# Designing an antibody Fv against UPF0235 protein FHY64_10160

The target is UPF0235 protein FHY64_10160, from Rhodobacterales: MPDLSHLAEPGTEIAVRVTPKASRARIELADDGTVKVWVTVSPEGGKANDAVIRQLAKALGVPKTALTLVRGAASRDKVVRLDHSTWRRR

The starting Fv, numbered sequentially along each chain, is: VH: EVQLVQSGAEVKKPGESLKISCKGSGYTVVNIYIAWVRQMPGKGLEWMGMIFLYDGDTRYSPSFQGQVTISADKSITTAYLQWSSLKASDTAMYYCARVLPTFGNMFDYWGQGTLVTVSS VL: DIVMTQTPLSSPVTLGQPASISCRSSQSLVNSEGDTHLSWLQQRPGQPPRLLIYKVSNRYSGVPDRFSGSGAGTDFTLKISRVEAEDVGVYYCMQTLQTPYTFGGGTKVEIK

Every structure and binding outcome here comes from a computed prediction, not a measurement.

Candidate 1. Problem: Do heavy-chain T28Y and D55K do anything to binding at all? Solution: Yes, they greatly strengthen predicted binding. The starting Fv cannot be placed reliably on the target, whereas heavy-chain Y28 now forms a backbone-to-backbone hydrogen bond with target E13. Heavy-chain K55 finds no lasting partner. Neither mutation can take sole credit, and both enter the running best.

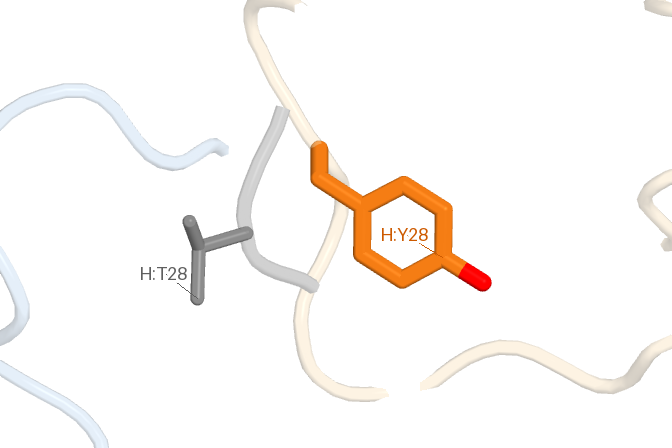
Heavy-chain T28Y, with the old binder overlaid on the new pose, shows the old side chain in gray and the new in orange, with no target residue (otherwise blue) near enough to draw. Each close-up shows one of several predicted models, with close polar atoms joined by dashes; the description keeps to bonds found in a majority of the models.

Candidate 2. Problem: What's the likely effect of heavy-chain Y33Q? Solution: A predicted gain in binding. Glutamine keeps tyrosine's hydrogen bond to the target D32 backbone without pressing against that residue. The slimmer side chain may let nearby loops settle, as heavy-chain K55 now bonds to the target D31 backbone and heavy-chain L100 meets target A15. The mutation stays.

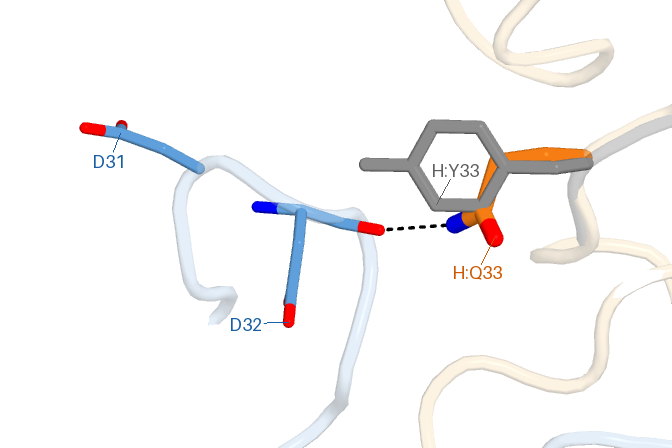
Heavy-chain Y33Q is shown beside target D31 and D32.

Candidate 3. Problem: Compared with the running best, do heavy-chain T102V and M106K plus light-chain K55Y improve binding? Solution: Yes, predicted binding improves, and all three carry forward. Valine sits against target A15, V16, R17 and D77, as threonine does, but has no hydroxyl to bury. Light-chain Y55 replaces a salt bridge to target D77 with a hydrogen bond and removes a positive charge near target R17. Heavy-chain K106 lands near the like-charged target R71, so not every change need be helping.

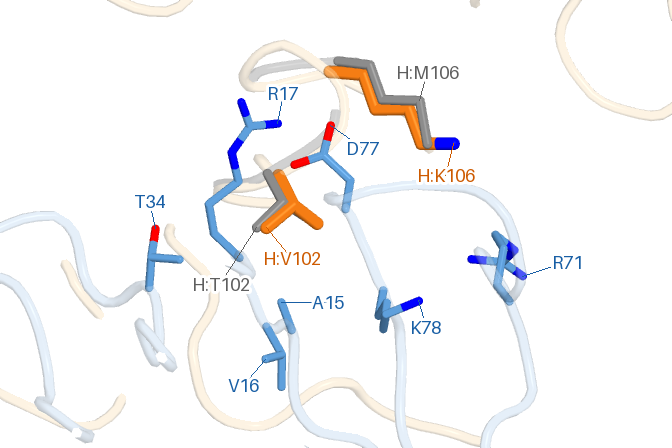
Heavy-chain T102V and M106K are shown with target A15, V16, R17, R71 and D77.

Candidate 4. Problem: Do heavy-chain Y54N and L100E affect binding? Solution: Yes, they weaken it in the model and are dropped. Tyrosine rests on target L7, L29 and G33 and bonds to the G33 backbone, while asparagine keeps only L7. Heavy-chain E100 gains a salt bridge to target R71, apparently too little to compensate.

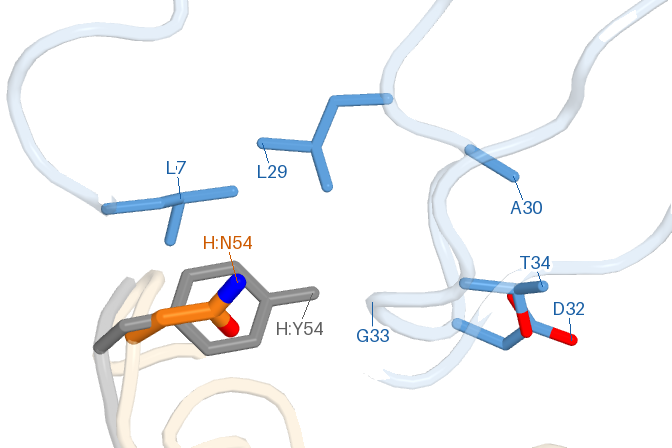
Heavy-chain Y54N is shown near target L7, L29 and G33.

Candidate 5. Problem: What should we expect from heavy-chain V102H? Solution: A large loss in predicted binding, so valine stays. Histidine touches target R17 and T34 but gives up A15, V16 and D77. Neighboring heavy-chain P101 also loses its hold on target A15 and T34, suggesting that the larger polar ring unseats the loop.

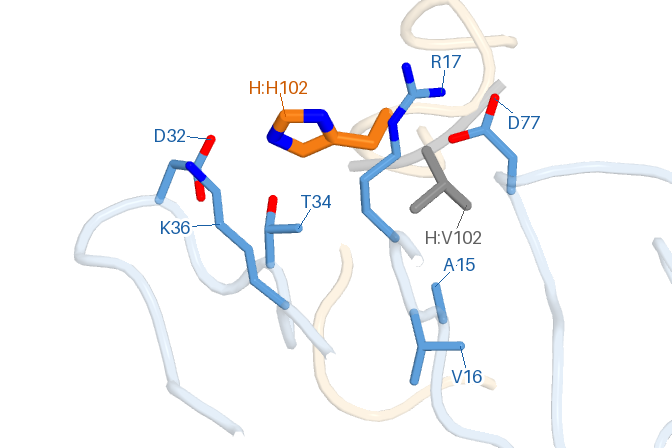
Heavy-chain V102H is shown among target A15, V16, R17, T34 and D77.

Candidate 6. Problem: Does the heavy-chain Y27Q version bind better than the running best? Solution: Yes, computed binding improves, making this the running best. Tyrosine leans on target G11 and R81, whereas glutamine bonds to the G11 backbone and lies against E13. Its flexible amide may suit this stretch of strand better. Heavy-chain K74, in the framework, also gains a salt bridge to target E9.

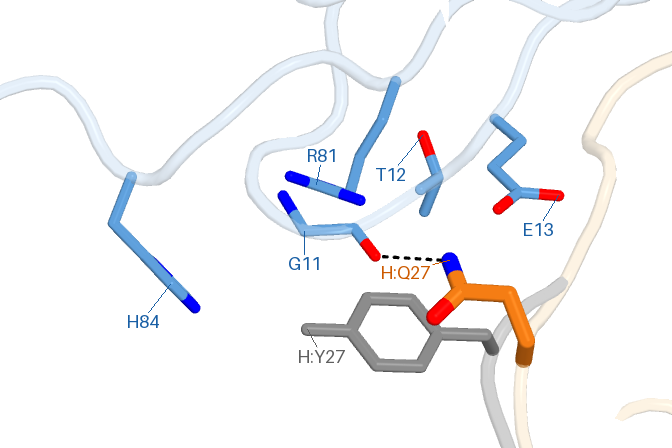
Heavy-chain Y27Q is shown with target G11, E13 and R81.

Candidate 7. Problem: Does heavy-chain K55Y make any difference? Solution: Yes, it weakens predicted binding, and lysine stays. Tyrosine trades the bond to the target D31 backbone for one to H6, plus contact with L29. It may crowd heavy-chain Y54, which loses its packing against target L29 and G33. The salt bridge to target E9 also disappears.

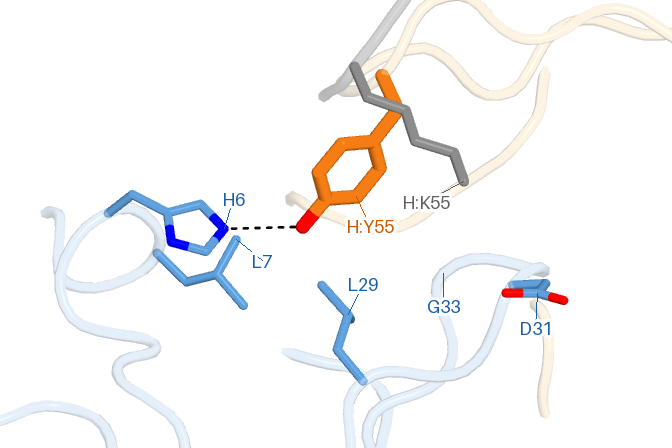
Heavy-chain K55Y is shown beside target H6, L29 and D31.

Candidate 8. Problem: What's the likely effect of heavy-chain Y28T and V29F? Solution: A loss in modelled binding, so neither is kept. Threonine only grazes target T12 and E13, losing tyrosine's backbone bond to E13. Phenylalanine keeps valine's contact with target E13 but swaps I14 for A15 and V79. Heavy-chain Q27 loses its bond to target G11, suggesting a poorer fit along the strand.

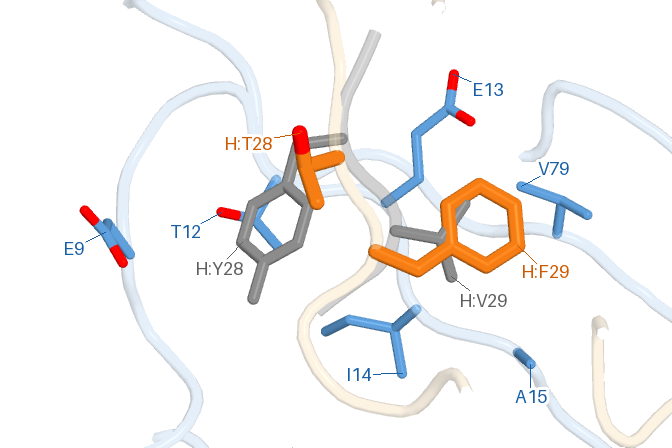
Heavy-chain Y28T and V29F are shown along target T12, E13, I14, A15 and V79.

Candidate 9. Problem: Does heavy-chain V102D improve on the running best? Solution: No, predicted binding falls sharply, and the mutation is discarded. Aspartate bonds to target T34 and the V16 backbone but loses valine's contacts with R17 and D77. Heavy-chain P101 and F103 lose their backbone bonds to target T34 and D77, respectively. Burying a charge here probably costs more than the new bonds repay.

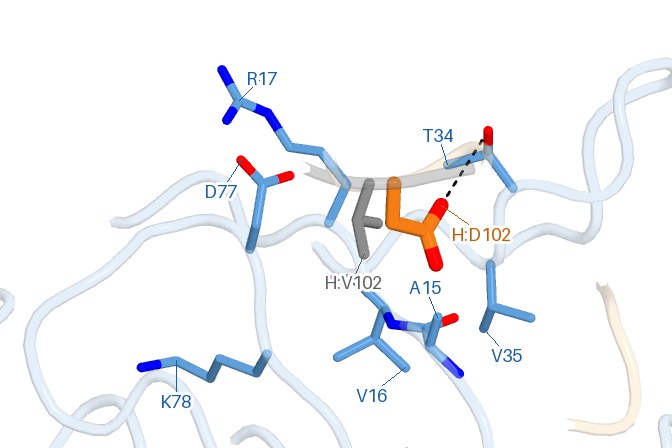
Heavy-chain V102D is shown with target V16, R17, T34 and D77.

Candidate 10. Problem: Does heavy-chain L100I do anything to binding? Solution: Not really, it's predicted to be neutral. Leucine just brushes target A15 and V79, while isoleucine sits more firmly on A15. Reshaping this lightly engaged hydrophobic residue seems to matter little, and leucine remains.

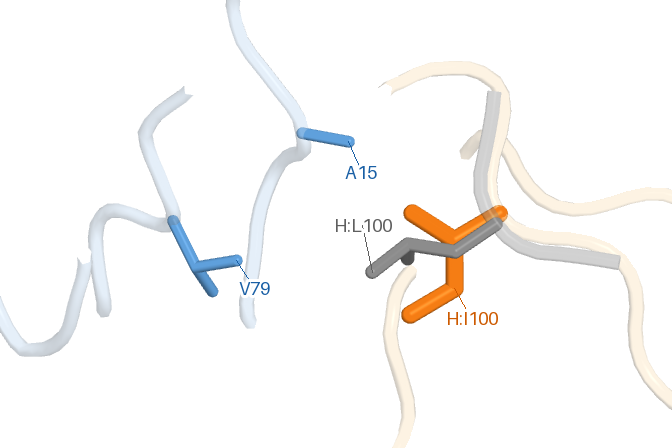
Heavy-chain L100I is shown near target A15 and V79.

Candidate 11. Problem: What's the likely effect of the light-chain reversion Y55K? Solution: No real change in predicted binding, so tyrosine stays. Lysine replaces tyrosine's hydrogen bond and packing at target D77 with a salt bridge, but sits near the positive target R17. Attraction and repulsion may roughly cancel.

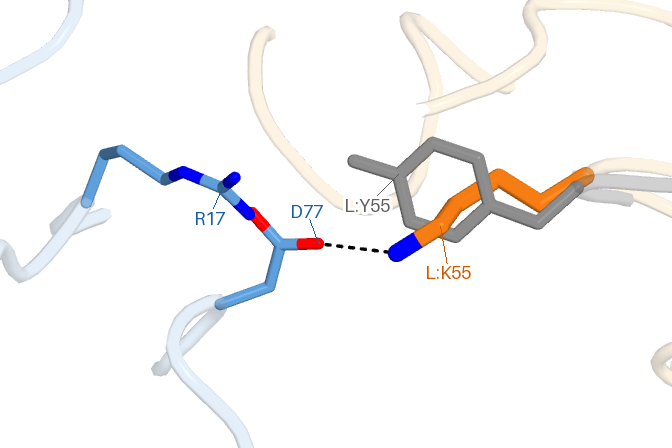
Light-chain Y55K is shown with target R17 and D77.

Candidate 12. Problem: Does heavy-chain V102H beat the running best now that heavy-chain Q27 is present? Solution: No, modelled binding again drops steeply, and valine remains. This time histidine keeps all of valine's partners and adds bonds to the backbone of target V16 and K78. However, heavy-chain P101 loses target A15, and heavy-chain F103 loses its backbone bond to target D77. The loop's overall fit seems to outweigh one residue's extra contacts.

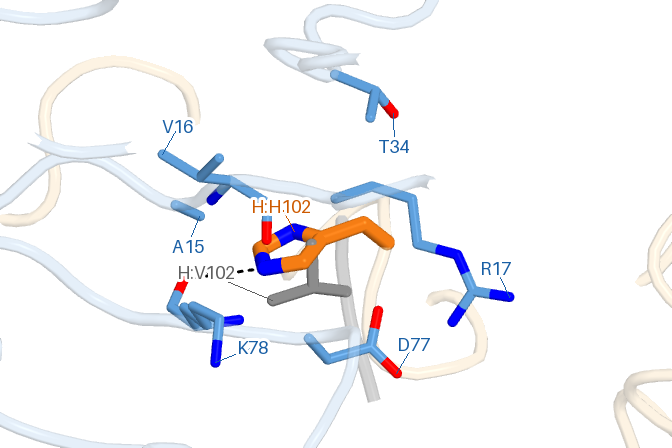
Heavy-chain V102H is shown beside target A15, V16, D77 and K78.

Candidate 13. Problem: Do the heavy-chain reversions Q27Y and Y28T change binding? Solution: Yes, they are predicted to weaken it, and neither is adopted. Heavy-chain Y27 has no stable contact to replace glutamine's with target G11 and E13. Heavy-chain T28 loses target T12, though it keeps the backbone bond to E13 and adds another hydrogen bond there. The decline fits glutamine's advantage in candidate 6, but threonine's share is unknown.

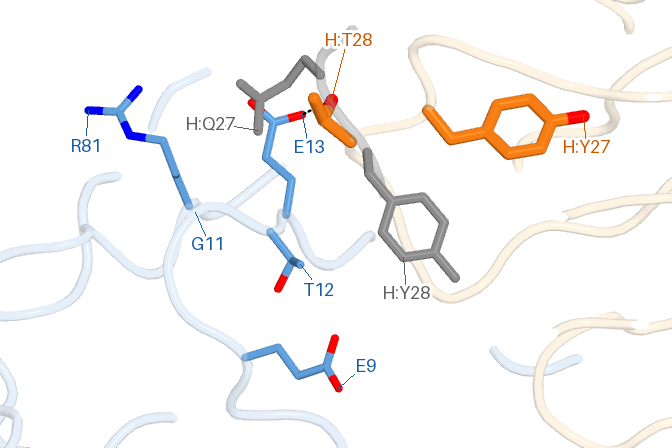
Heavy-chain Q27Y and Y28T are shown along target G11, T12 and E13.

Candidate 14. Problem: What should we expect from heavy-chain V29F alone? Solution: A predicted loss in binding, so valine is retained. Phenylalanine keeps target E13 and I14 and adds A15 and V79, while heavy-chain K55 loses its bond to target D31. These contacts don't clearly explain the decline.

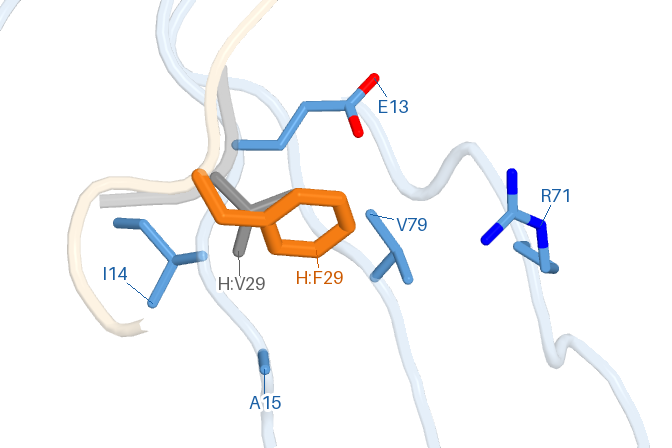
Heavy-chain V29F is shown with target E13, I14, A15 and V79.

Candidate 15. Problem: Against the running best, do heavy-chain Y28W, Q33T and V102L improve binding? Solution: No, computed binding declines, and the set is dropped. Tryptophan preserves the backbone bond to target E13 but loses T12, and the shorter threonine loses the bond to target D32. Leucine keeps valine's partners. The lost contacts are plausible causes, though no mutation is isolated.

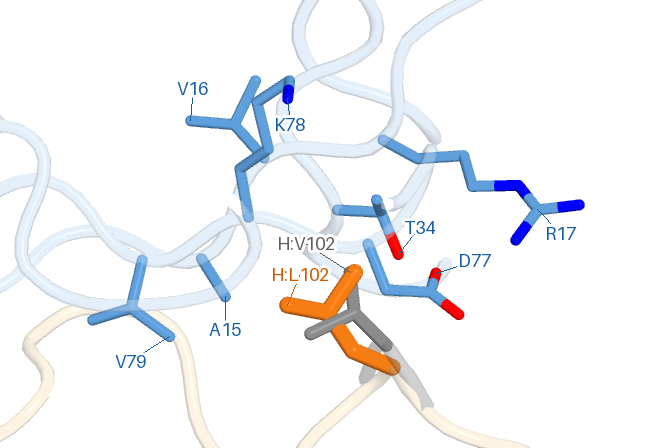
Heavy-chain V102L is shown among target A15, V16, R17 and D77.

Candidate 16. Problem: Do heavy-chain V29R, N31L and Y54V affect binding at all? Solution: Yes, they weaken predicted binding, and none carries forward. The Fv shifts on the target, with arginine trading contact at target E13 and I14 for a backbone bond to G11. Leucine cannot reproduce asparagine's bonds to the backbone of target A15 and G33. Heavy-chain V54 keeps target L7 but loses L29 and G33. Disturbing several anchors together probably explains the shift.

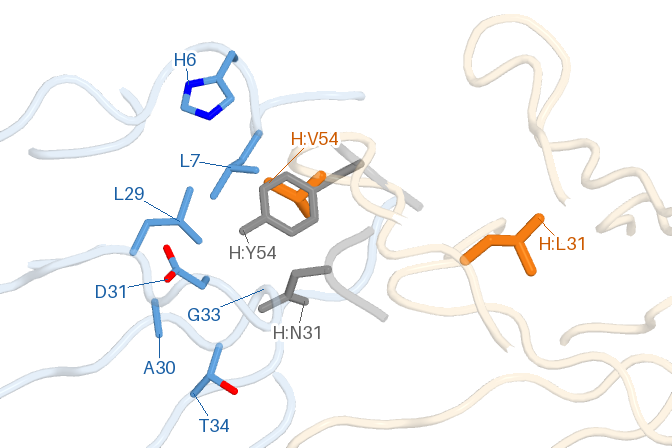
Heavy-chain Y54V and N31L are shown near target L7, L29 and G33.

Candidate 17. Problem: What's the likely effect of heavy-chain Y54W with light-chain E33Q? Solution: Predicted binding is about the same, and the running best stands. Tryptophan still covers target L29 and G33 but misses L7. Glutamine exchanges salt bridges to target R17 and R76 for hydrogen bonds to R17, T19 and R76. Light-chain D35 picks up a salt bridge to target R76, perhaps compensating.

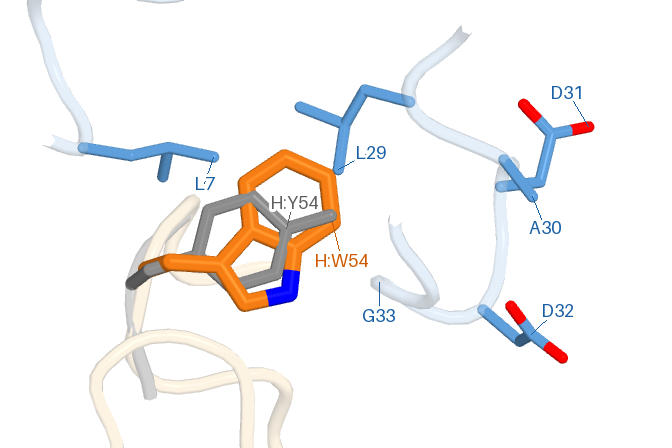
Heavy-chain Y54W is shown with target L7, L29 and G33.

Candidate 18. Problem: Does the heavy-chain N31R version bind better than the running best? Solution: No, binding declines in the model, and asparagine stays. Arginine rests on target L7, giving up asparagine's bonds to the backbone of A15 and G33. Heavy-chain Q27 and V29 also lose contact with target E13, suggesting that the long side chain displaces the loop.

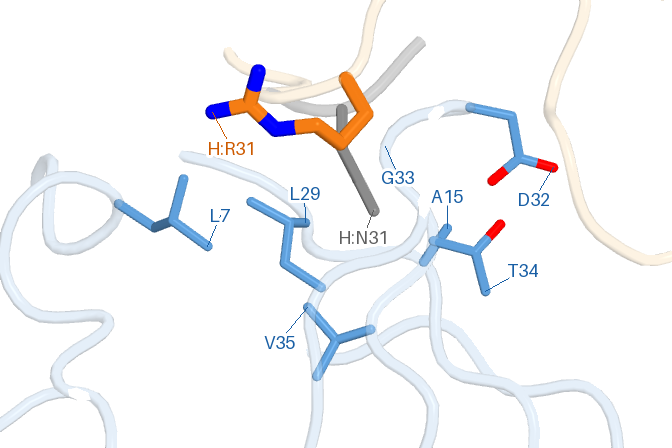
Heavy-chain N31R is shown beside target L7, A15 and G33.

The overall best is candidate 6, with a confidently modelled interface and far better predicted binding than the start. It carries heavy-chain Y27Q, T28Y, Y33Q, D55K, T102V and M106K, plus light-chain K55Y.

Its sequence is: VH: EVQLVQSGAEVKKPGESLKISCKGSGQYVVNIQIAWVRQMPGKGLEWMGMIFLYKGDTRYSPSFQGQVTISADKSITTAYLQWSSLKASDTAMYYCARVLPVFGNKFDYWGQGTLVTVSS VL: DIVMTQTPLSSPVTLGQPASISCRSSQSLVNSEGDTHLSWLQQRPGQPPRLLIYYVSNRYSGVPDRFSGSGAGTDFTLKISRVEAEDVGVYYCMQTLQTPYTFGGGTKVEIK

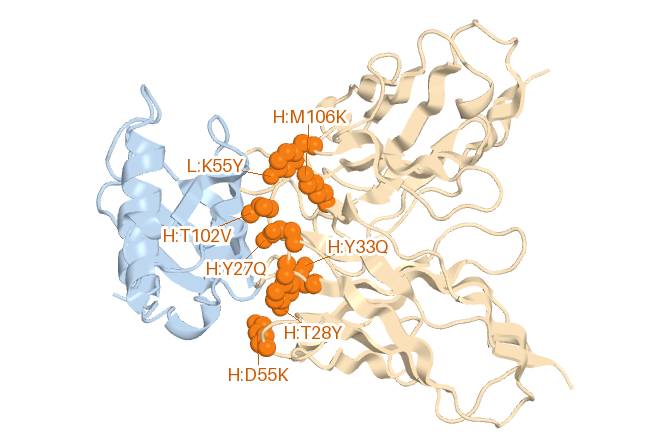
The final complex shows the target in pale blue and the binder in pale orange, with side chains that differ from the start as orange spheres.

What does this target want from a binder? The predictions favor hydrogen bonds to its backbone. Heavy-chain Y28 and V30 pair their own backbones with target E13, with compact V29 between them. Amide side chains do the rest of this loop's hydrogen bonding: heavy-chain Q27 reaches target G11, heavy-chain N31 reaches target A15 and G33, and heavy-chain Q33 reaches target D32.

They also favor a small hydrophobic residue at heavy-chain 102, against target A15, V16, R17 and D77, where it leaves the flanking backbone bonds intact. An aromatic at heavy-chain 54 appears to suit target L29 and G33, although that position never changes alone. Light-chain E33 and D35 supply negative charge near target R17 and R76, and there seems to be some latitude at light-chain 33 and 55 and heavy-chain 100.

Above all, the predictions argue against histidine or aspartate at heavy-chain 102, followed by phenylalanine at heavy-chain 29, arginine at 31 and tyrosine at 27, 33 or 55. They tend to favor a side chain that lets its neighbors stay seated over one that only adds contacts of its own.